Shaping a nanobody against a cupin

The starting design is a nanobody modelled against a cupin from Pseudomonadota. Its CDR3 loop lies along the target's strands, while its framework meets the neighbouring loops. Every structure and every effect on binding here is a computational prediction, not a measurement.

Target sequence: MTPEQFADELAREGFEPAVTVTREAGGMLGDHTHPFEAKALILSGDIRIATATSERVYQAGDVFHLAAEEPHSEFYGMLGVQYLVGRKTRTAA

Starting nanobody: QVQLVESGGGLVQAGGSLRLSCAASGSSFSINAMGWYRQAPGKQRELVAAINSDGRTKYADSVKGRFTISRGNAKNTVYLQMNSLSVEDTAVYYCAADPGTTTTDDLELVAFDYWGQGTQVTVSS

The predicted pose of the binder on its target:
């Protein structure tokens, strides 16, 4: 899947326009949540994402998907990670 | 981990002003960018304003000229001065922060991973 195809797919699914995110080599973010559903295509490097139910490493070409408010932590590989991420915020009740 | 605490919300008459504050605290953290989002009933959360570590800012079109974001000297505190408030500004306002592991200072390329609990702003006519 190309970045263009991924972005088109995100638009069809109601995600906001995708943003390229770049994280430093060997960095990490401890457990946190955010209010948006996130779907991301890895462009380069790798990222390990740990949730309550899984722990996976995502490499270039892989897609990760996090639900809104899903607790997770992130660990970036030796070359960092760059990914294209779409975000979709829930509507307030 | 990182904790964001908002303050300064409340009830205000249309045409009035409020100043929101947010402080980031916690052990062993760094912050690249900070910002304010808001969410009104029945709406999605939207960016209001953001500021990076160099002091560059970004505003939603709906608040330009009325709202001013600024950052404290220690860079772990952010403020939002809100002037000329209208009923459409009524929302819960959330502080957000982008972690220092982000390697760009371009506000279009940050995803904000840290979030506060929110503070209510209500504008009455």
């Amino acid at each position: 899947m190309t970045p263009e195809q991924f972005a088109d797919e995100l638009a069809r699914e109601g995600f906001e326009p995708a943003v390229t995110v770049t994280r430093e080599a060997g960095g990490m973010l401890g457990d946190h949540t955010h209010p948006f559903e996130a779907k991301a295509l890895i462009l380069s490097g790798d990222i390990r994402i740990a949730t309550a139910t899984s722990e996976r490493v995502y490499q270039a070409g892989d897609v990760f998907h996090l639900a809104a408010e899903e607790p997770h932590s992130e660990f970036y590989g030796m070359l960092g990670v760059q990914y294209l991420v779409g975000r979709k915020t829930r509507t307030a009740a | 981990q990182v904790q964001l605490v908002e303050s300064g919300g409340g009830l205000v008459q249309a045409g009035g002003s409020l100043r929101l504050s947010c402080a980031a605290s916690g052990s062993s953290f760094s912050i690249n960018a900070m910002g304010w989002y808001r969410q009104a009933p029945g709406k999605q959360r939207e960016l209001v304003a953001a500021i990076n570590s160099d002091g560059r800012t970004k505003y939603a079109d709906s608040v330009k000229g009325r709202f001013t974001i600024s950052r404290g000297n220690a860079k772990n505190t952010v403020y939002l001065q809100m002037n000329s408030l209208s009923v459409e500004d009524t929302a819960v306002y959330y502080c957000a922060a982008d972690p220092g592991t982000t390697t760009t200072d371009d506000l279009e390329l940050v995803a904000f991973d840290y979030w506060g609990q929110g503070t209510q702003v209500t504008v009455s006519s």

Numbering runs sequentially along each chain, with no antibody scheme. In CDR3, T101 and T103 form backbone hydrogen bonds with target E24 and T22, D98 and D113 form salt bridges with target R23, and P99 rests against target R23 and L29. In the framework, W115 covers target H34, P35 and F36, while G42 and K43 bond to the backbone of target A92. Each mutant is built from and compared with the best design so far, called the reference, and all replacements are in the binder.

How would P99M with D113Q change the binder's engagement with the target? It weakens predicted engagement. Both original residues touch target L29, and D113 pairs with target R23. The mutant cannot be placed reliably, so its contacts are unknown. Glutamine removes a charge and methionine frees a backbone that proline restrains, and either could matter.

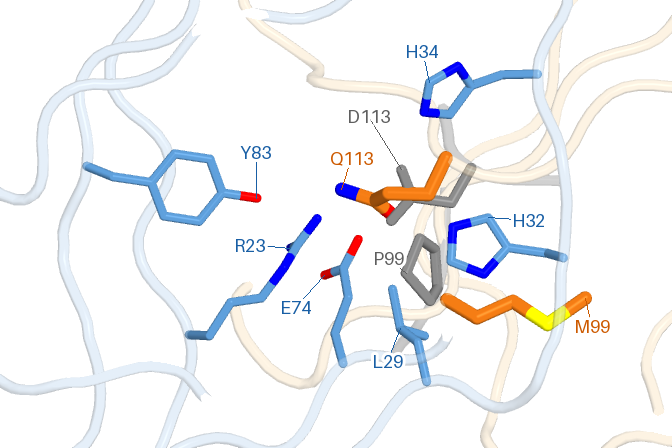
D113Q and P99M near target R23, L29 and E74, with old side chains gray, new ones orange and target residues blue. Dashes in these pictures mark polar contacts in a single prediction; the text counts only contacts that most of the models share.

Is T102S with T103S harmful or helpful? Harmful, the prediction suggests. In the reference, T102 hydrogen-bonds to target R23, and T103 leans on target R23 and E24. Serine keeps threonine's hydroxyl but lacks the branching that favors an extended backbone. The loop may loosen, though there is no dependable pose to check.

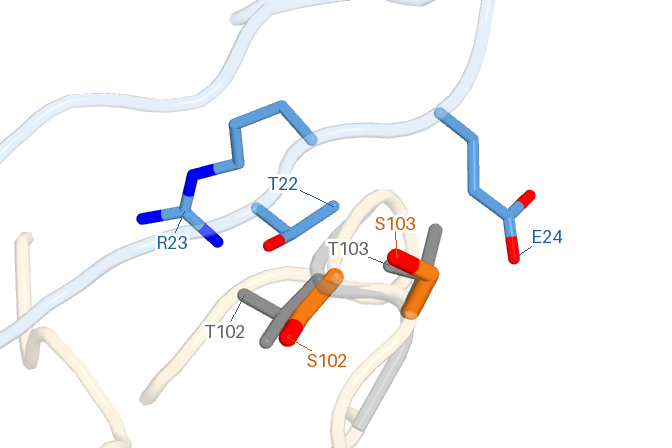
T102S and T103S beside target T22, R23 and E24.

Which word fits the binding of the P99I, L109E mutant: stronger or weaker? Weaker, as computed. P99 normally meets target R23 and L29, and L109 lies against target T20. The mutant's position is uncertain, and the cost could come from losing the proline ring or from putting a charge where leucine packs.

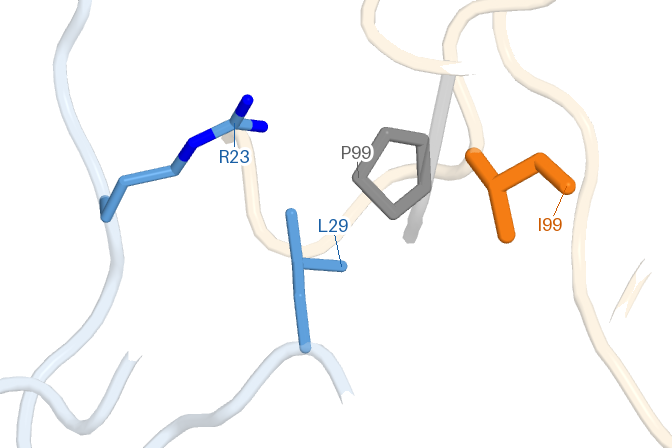
P99I beside target R23 and L29.

Would P99L, T102I, L109Q and D113L together count as affinity maturation? No, they erode predicted affinity. The new side chains at 102 and 113 cannot supply the old hydrogen bond and salt bridge to target R23. That is a plausible cause, but with several replacements and no trustworthy pose, none can be singled out.

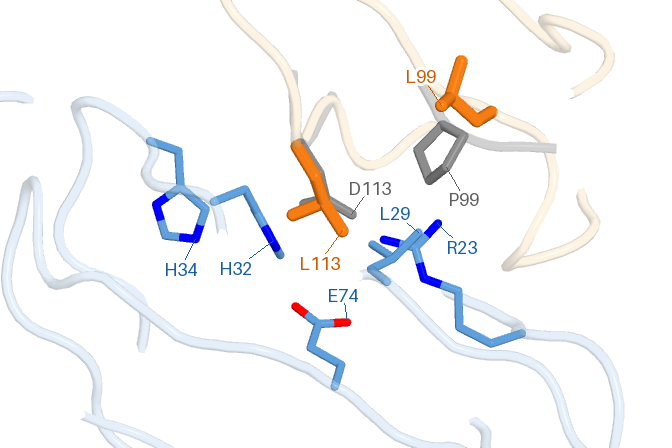
D113L and P99L, laid onto the earlier design's pose, near target R23, L29 and H32.

What would T101G with A111P do to engagement? It greatly strengthens modelled engagement, and this mutant becomes the reference. The loop changes register: position 101 leaves target E24 and Y76 to pair with the backbone of target T22, and T103 now pairs with target T20. Where A111 made a backbone hydrogen bond to target R87, P111 sits against target V19 and V85.

Binder G100 also gains a backbone bond to target R23, and T102 reaches target V19, although some contacts go, including the salt bridge from D98 to target R23. Glycine may allow the rearrangement while proline offers a rigid, nonpolar ring to the valines, but their contributions cannot be separated.

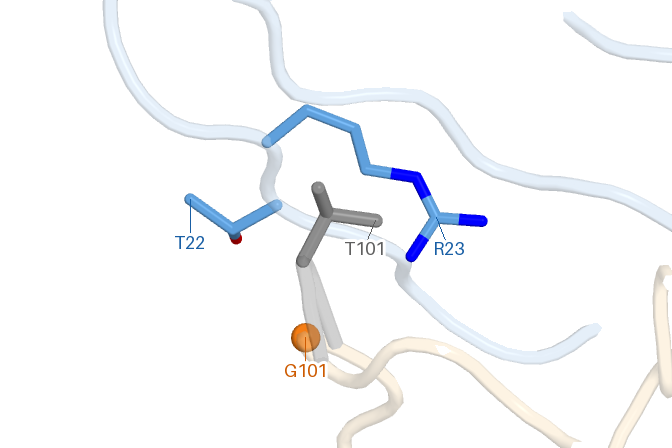
T101G near target T22 and R23, with the earlier binder laid onto the mutant's pose.

Are G101K, T102S, P111A and F112Y together harmful or helpful? Very harmful, by the prediction. In the reference, G101 pairs with target T22, T102 and P111 rest on target V19, and F112 only grazes target H34, F36 and R87. The mutant has no reliable placement. Losing the glycine and proline together may undo the loop's new arrangement.

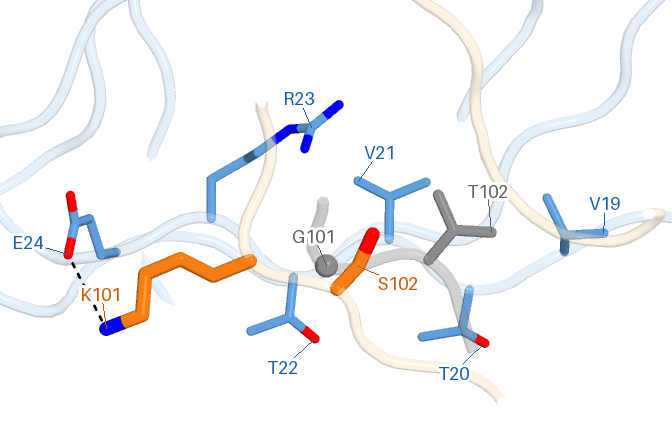
G101K and T102S along the target stretch from V19 to E24.

Is binding stronger or weaker with T103Q? Stronger, according to the prediction, and the replacement is carried forward. The backbone bond to target T20 remains, and glutamine also lies against that residue. Its longer side chain probably adds contact across the strand without disturbing the pairing.

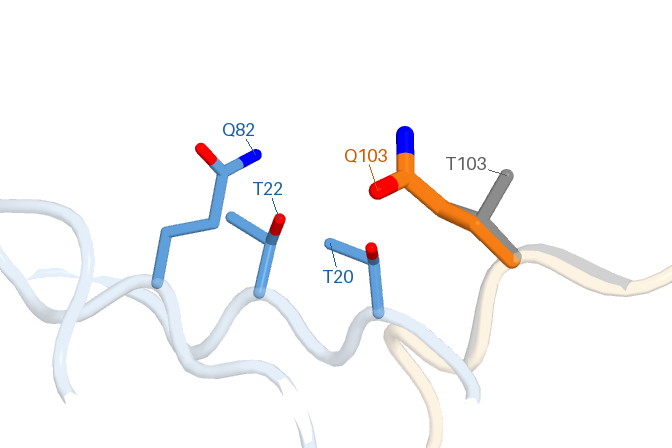
T103Q beside target T20, T22 and Q82.

Would N32D, T102V, F112Y and D113E make an affinity-maturing set? Yes, predicted affinity rises, and this is the new reference. T102 had come to merely brush the target strand, whereas valine, similar in shape but nonpolar, settles against target V19 and V21. E113 keeps the salt bridge to target R23 and, being one carbon longer, also hydrogen-bonds to target H32.

Position 32, in CDR1, makes no lasting contact before or after, and Y112 stays as peripheral as F112. Elsewhere, D98 regains its salt bridge to target R23, while a few packing contacts lapse. The new contacts point toward positions 102 and 113, but this mutant isolates neither.

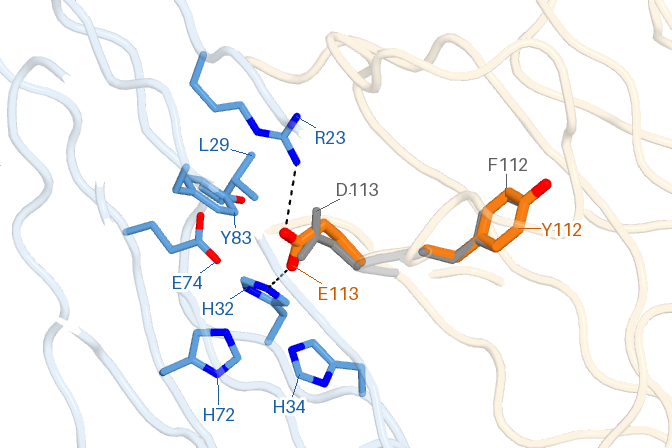
D113E and F112Y near target R23, L29, H32 and H34.

How would V102S alter engagement? It leaves computed engagement about the same, so the reference keeps valine. Serine only skims target V19 and V21, where valine made close contact, and P111 shifts from target V19 to V85. Valine's packing therefore seems dispensable here, a reminder that a visible contact need not account for a gain.

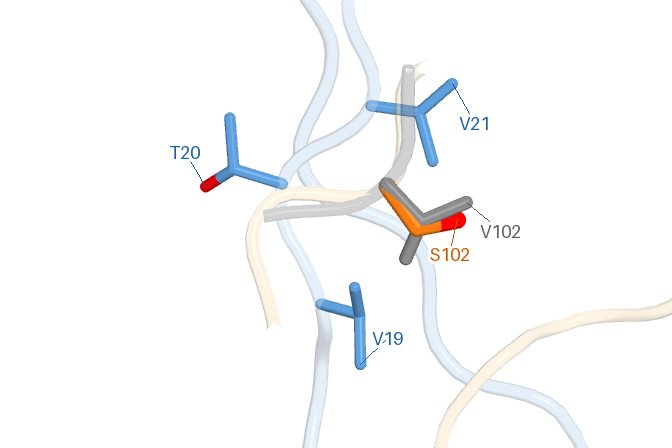
V102S beside target V19, T20 and V21.

Does E113Y with Y114D help or harm? It is predicted to do great harm. E113 normally engages target R23, L29 and H32, and Y114 leans on the same histidine. No dependable pose emerges. Tyrosine cannot form the salt bridge and aspartate has no ring to pack, so moving the acid one position along may spoil both roles.

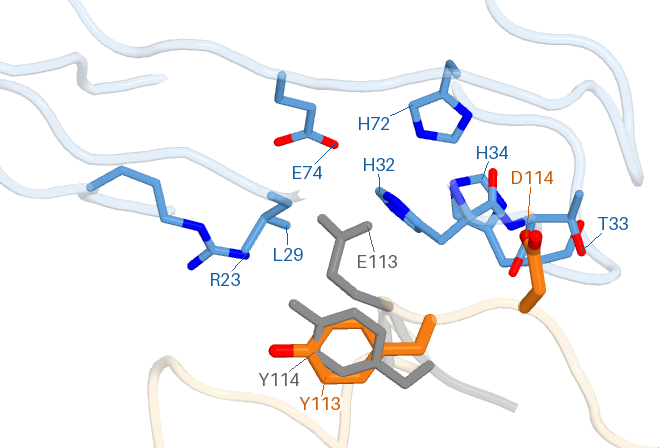
E113Y and Y114D, laid onto the earlier design's pose, near target R23, L29 and H32.

Pick the word for the L109V mutant's binding: stronger or weaker? Neither; the prediction is about equal, and leucine stays. Both side chains rest against target V19, so the smaller nonpolar residue appears sufficient for this contact.

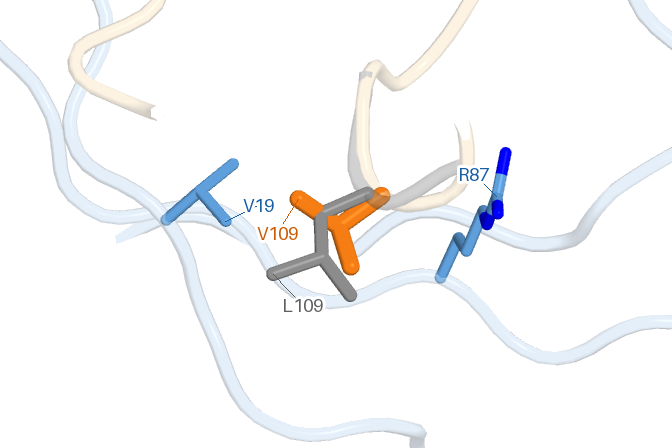
L109V near target V19 and R87.

Would G100T with Q103G mature affinity? No, expected affinity falls steeply. The backbone bonds to target R23 and T20 survive, but glutamine's packing against target T20 disappears, and V102 loses touch with target V21. Glycine may slacken the paired strand at 103, or threonine may strain the loop at 100. Keeping those hydrogen bonds is apparently not enough.

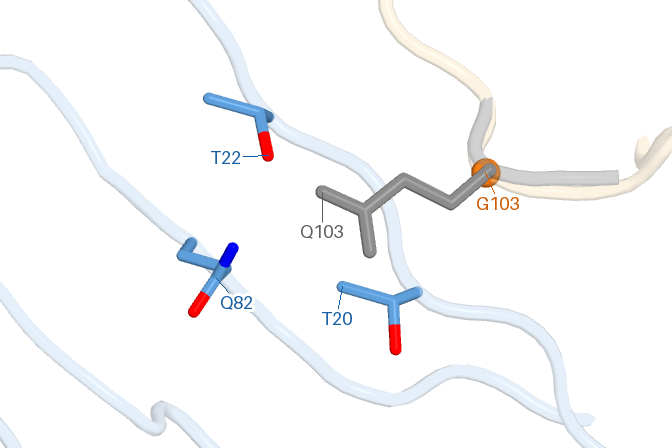
Q103G beside target T20, T22 and Q82.

What happens to engagement with V102I, P111T, Y112F and Y114F? Modelled engagement weakens greatly. In the reference, V102 meets target V19 and V21, P111 meets target V19 and F36, and Y114 meets target H32. Losing the proline ring is a plausible cause, since the other replacements are conservative, but the mutant's placement is too uncertain to confirm it.

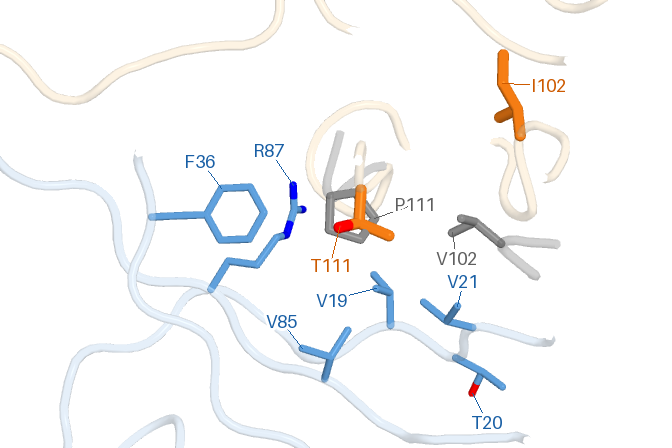
P111T and V102I near target V19, V21, F36 and V85.

Is the combination of G101N, V102L, V110T and Y114F harmful or helpful? Very harmful, as computed. G101 and V110 normally use their backbones to bond to target T22 and R87, while V102 and Y114 supply packing. New side chains could disturb those bonds by changing the loop's preferred shape, though without a credible pose that remains a guess.

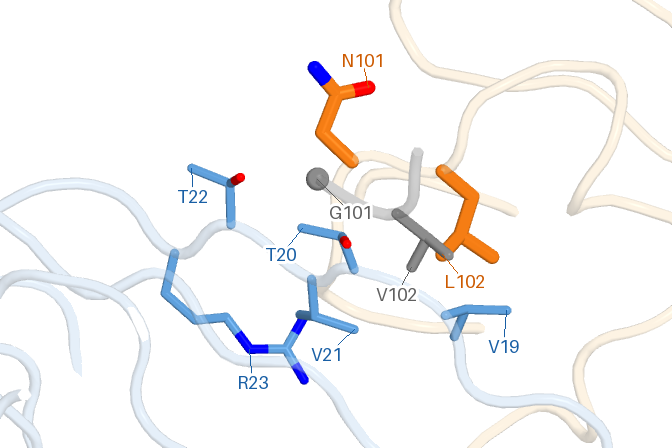
G101N and V102L along the target strand from V19 to R23.

With G100D, Q103T, L109Y and P111W, is binding stronger or weaker? Much weaker, in the prediction, and the mutant cannot be positioned with confidence. Large aromatic rings replace the leucine and proline that lie against target V19, and they may not fit. The mutant also gives up glutamine at target T20 and the flexible glycine beside target R23, so the blame may be shared.

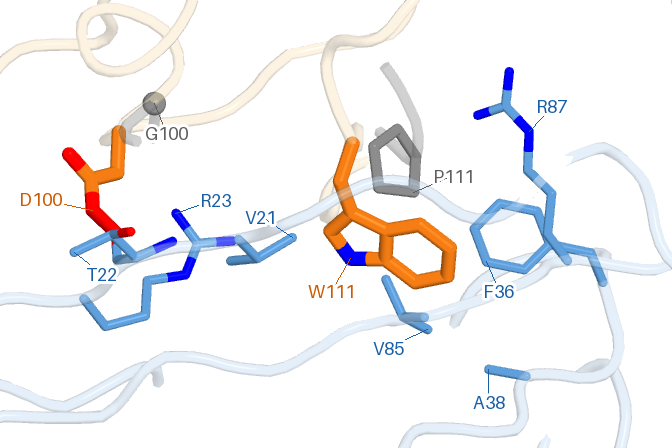
P111W and G100D near target R23, F36, V85 and R87.

Would G101I with E113D be an affinity-maturing change? No, it sharply erodes predicted affinity. I101 still pairs with target T22, but neighbouring G100 loses its backbone bond to target R23. D113 retains the salt bridge to target R23 but no longer bonds to target H32. A branched side chain at 101 and a shorter acid at 113 could each contribute, and new packing elsewhere, such as binder F29 against target L29, does not make up for the loss.

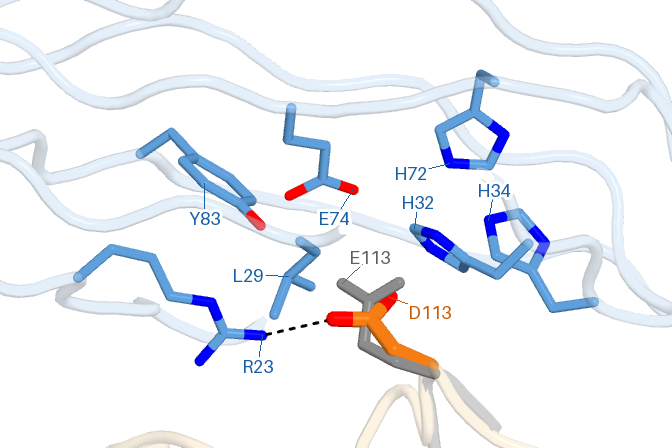
E113D near target R23, L29, H32 and E74.

How would G101K with L109V change engagement? It weakens predicted engagement. K101 keeps the backbone bond to target T22, lies against that residue and adds a salt bridge to target E24, while V109 still touches target V19. Because L109V alone is about neutral, lysine is the likelier cause. The contacts do not explain the loss; perhaps the loop needs glycine's backbone freedom.

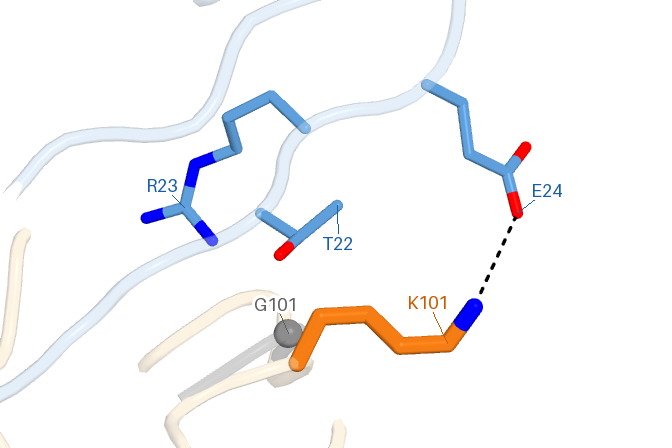
G101K beside target T22, R23 and E24.

Is P111K harmful or helpful? Very harmful, the prediction indicates. Proline sits against target V19 and F36, whereas lysine touches target F36 and V85. This single replacement removes a backbone restraint and brings a positive charge into a largely nonpolar patch near target R87, and either could explain the drop.

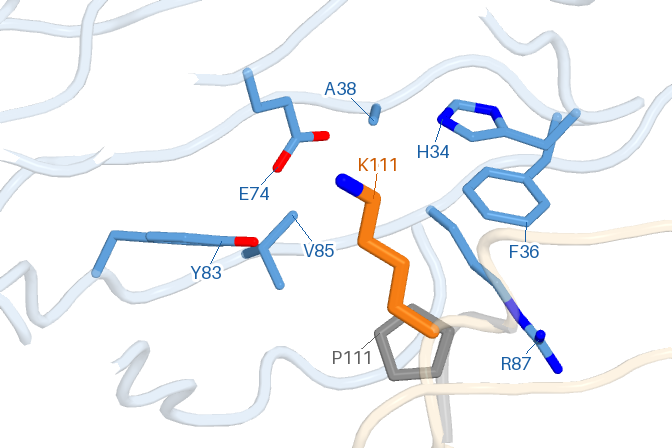
P111K among target F36, Y83, V85 and R87.

The best design overall is the mutant that introduces N32D, T102V, F112Y and D113E on top of T101G, A111P and T103Q. It is predicted to bind far better than the starting nanobody, and its interface is modelled with confidence.

Final nanobody: QVQLVESGGGLVQAGGSLRLSCAASGSSFSIDAMGWYRQAPGKQRELVAAINSDGRTKYADSVKGRFTISRGNAKNTVYLQMNSLSVEDTAVYYCAADPGGVQTDDLELVPYEYWGQGTQVTVSS

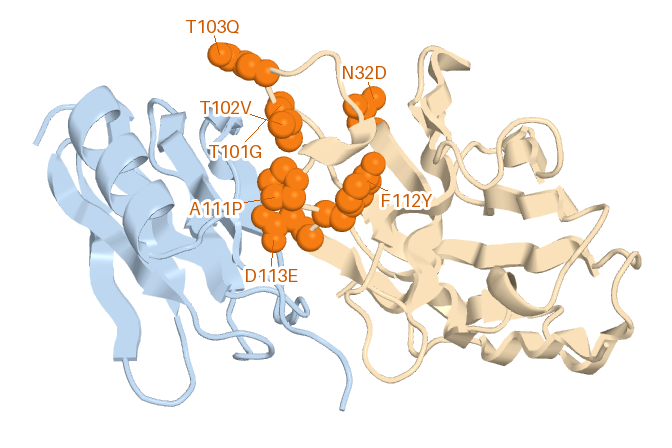
The whole final complex, with the target pale blue, the binder pale orange and the side chains that differ from the start as orange spheres.

Against this target, the predictions favor a CDR3 that pairs backbone to backbone with the strand carrying target T20 and T22. They favor glycine at binder position 101, probably also at 100, and glutamine at 103 to lie across target T20. Proline at 111 suits the nonpolar patch around target V19 and F36. Acids at 98 and 113 meet target R23, with glutamate at 113 long enough to reach target H32 as well.

Around that core, the favored design keeps P99 on target L29, Y114 on target H32, W115 over target H34, P35 and F36, and the framework bonds to target A92, although none of these is tested alone. There is some latitude at 102, where valine and serine fare alike, and at 109, where leucine and valine do. The predictions argue against lysine at 101 or 111 and, less directly, against other side chains at the two glycines, bulky rings at 109 and 111, and removing or shortening the acid at 113. Overall, they appear to favor preserving the loop's shape over adding contacts to it.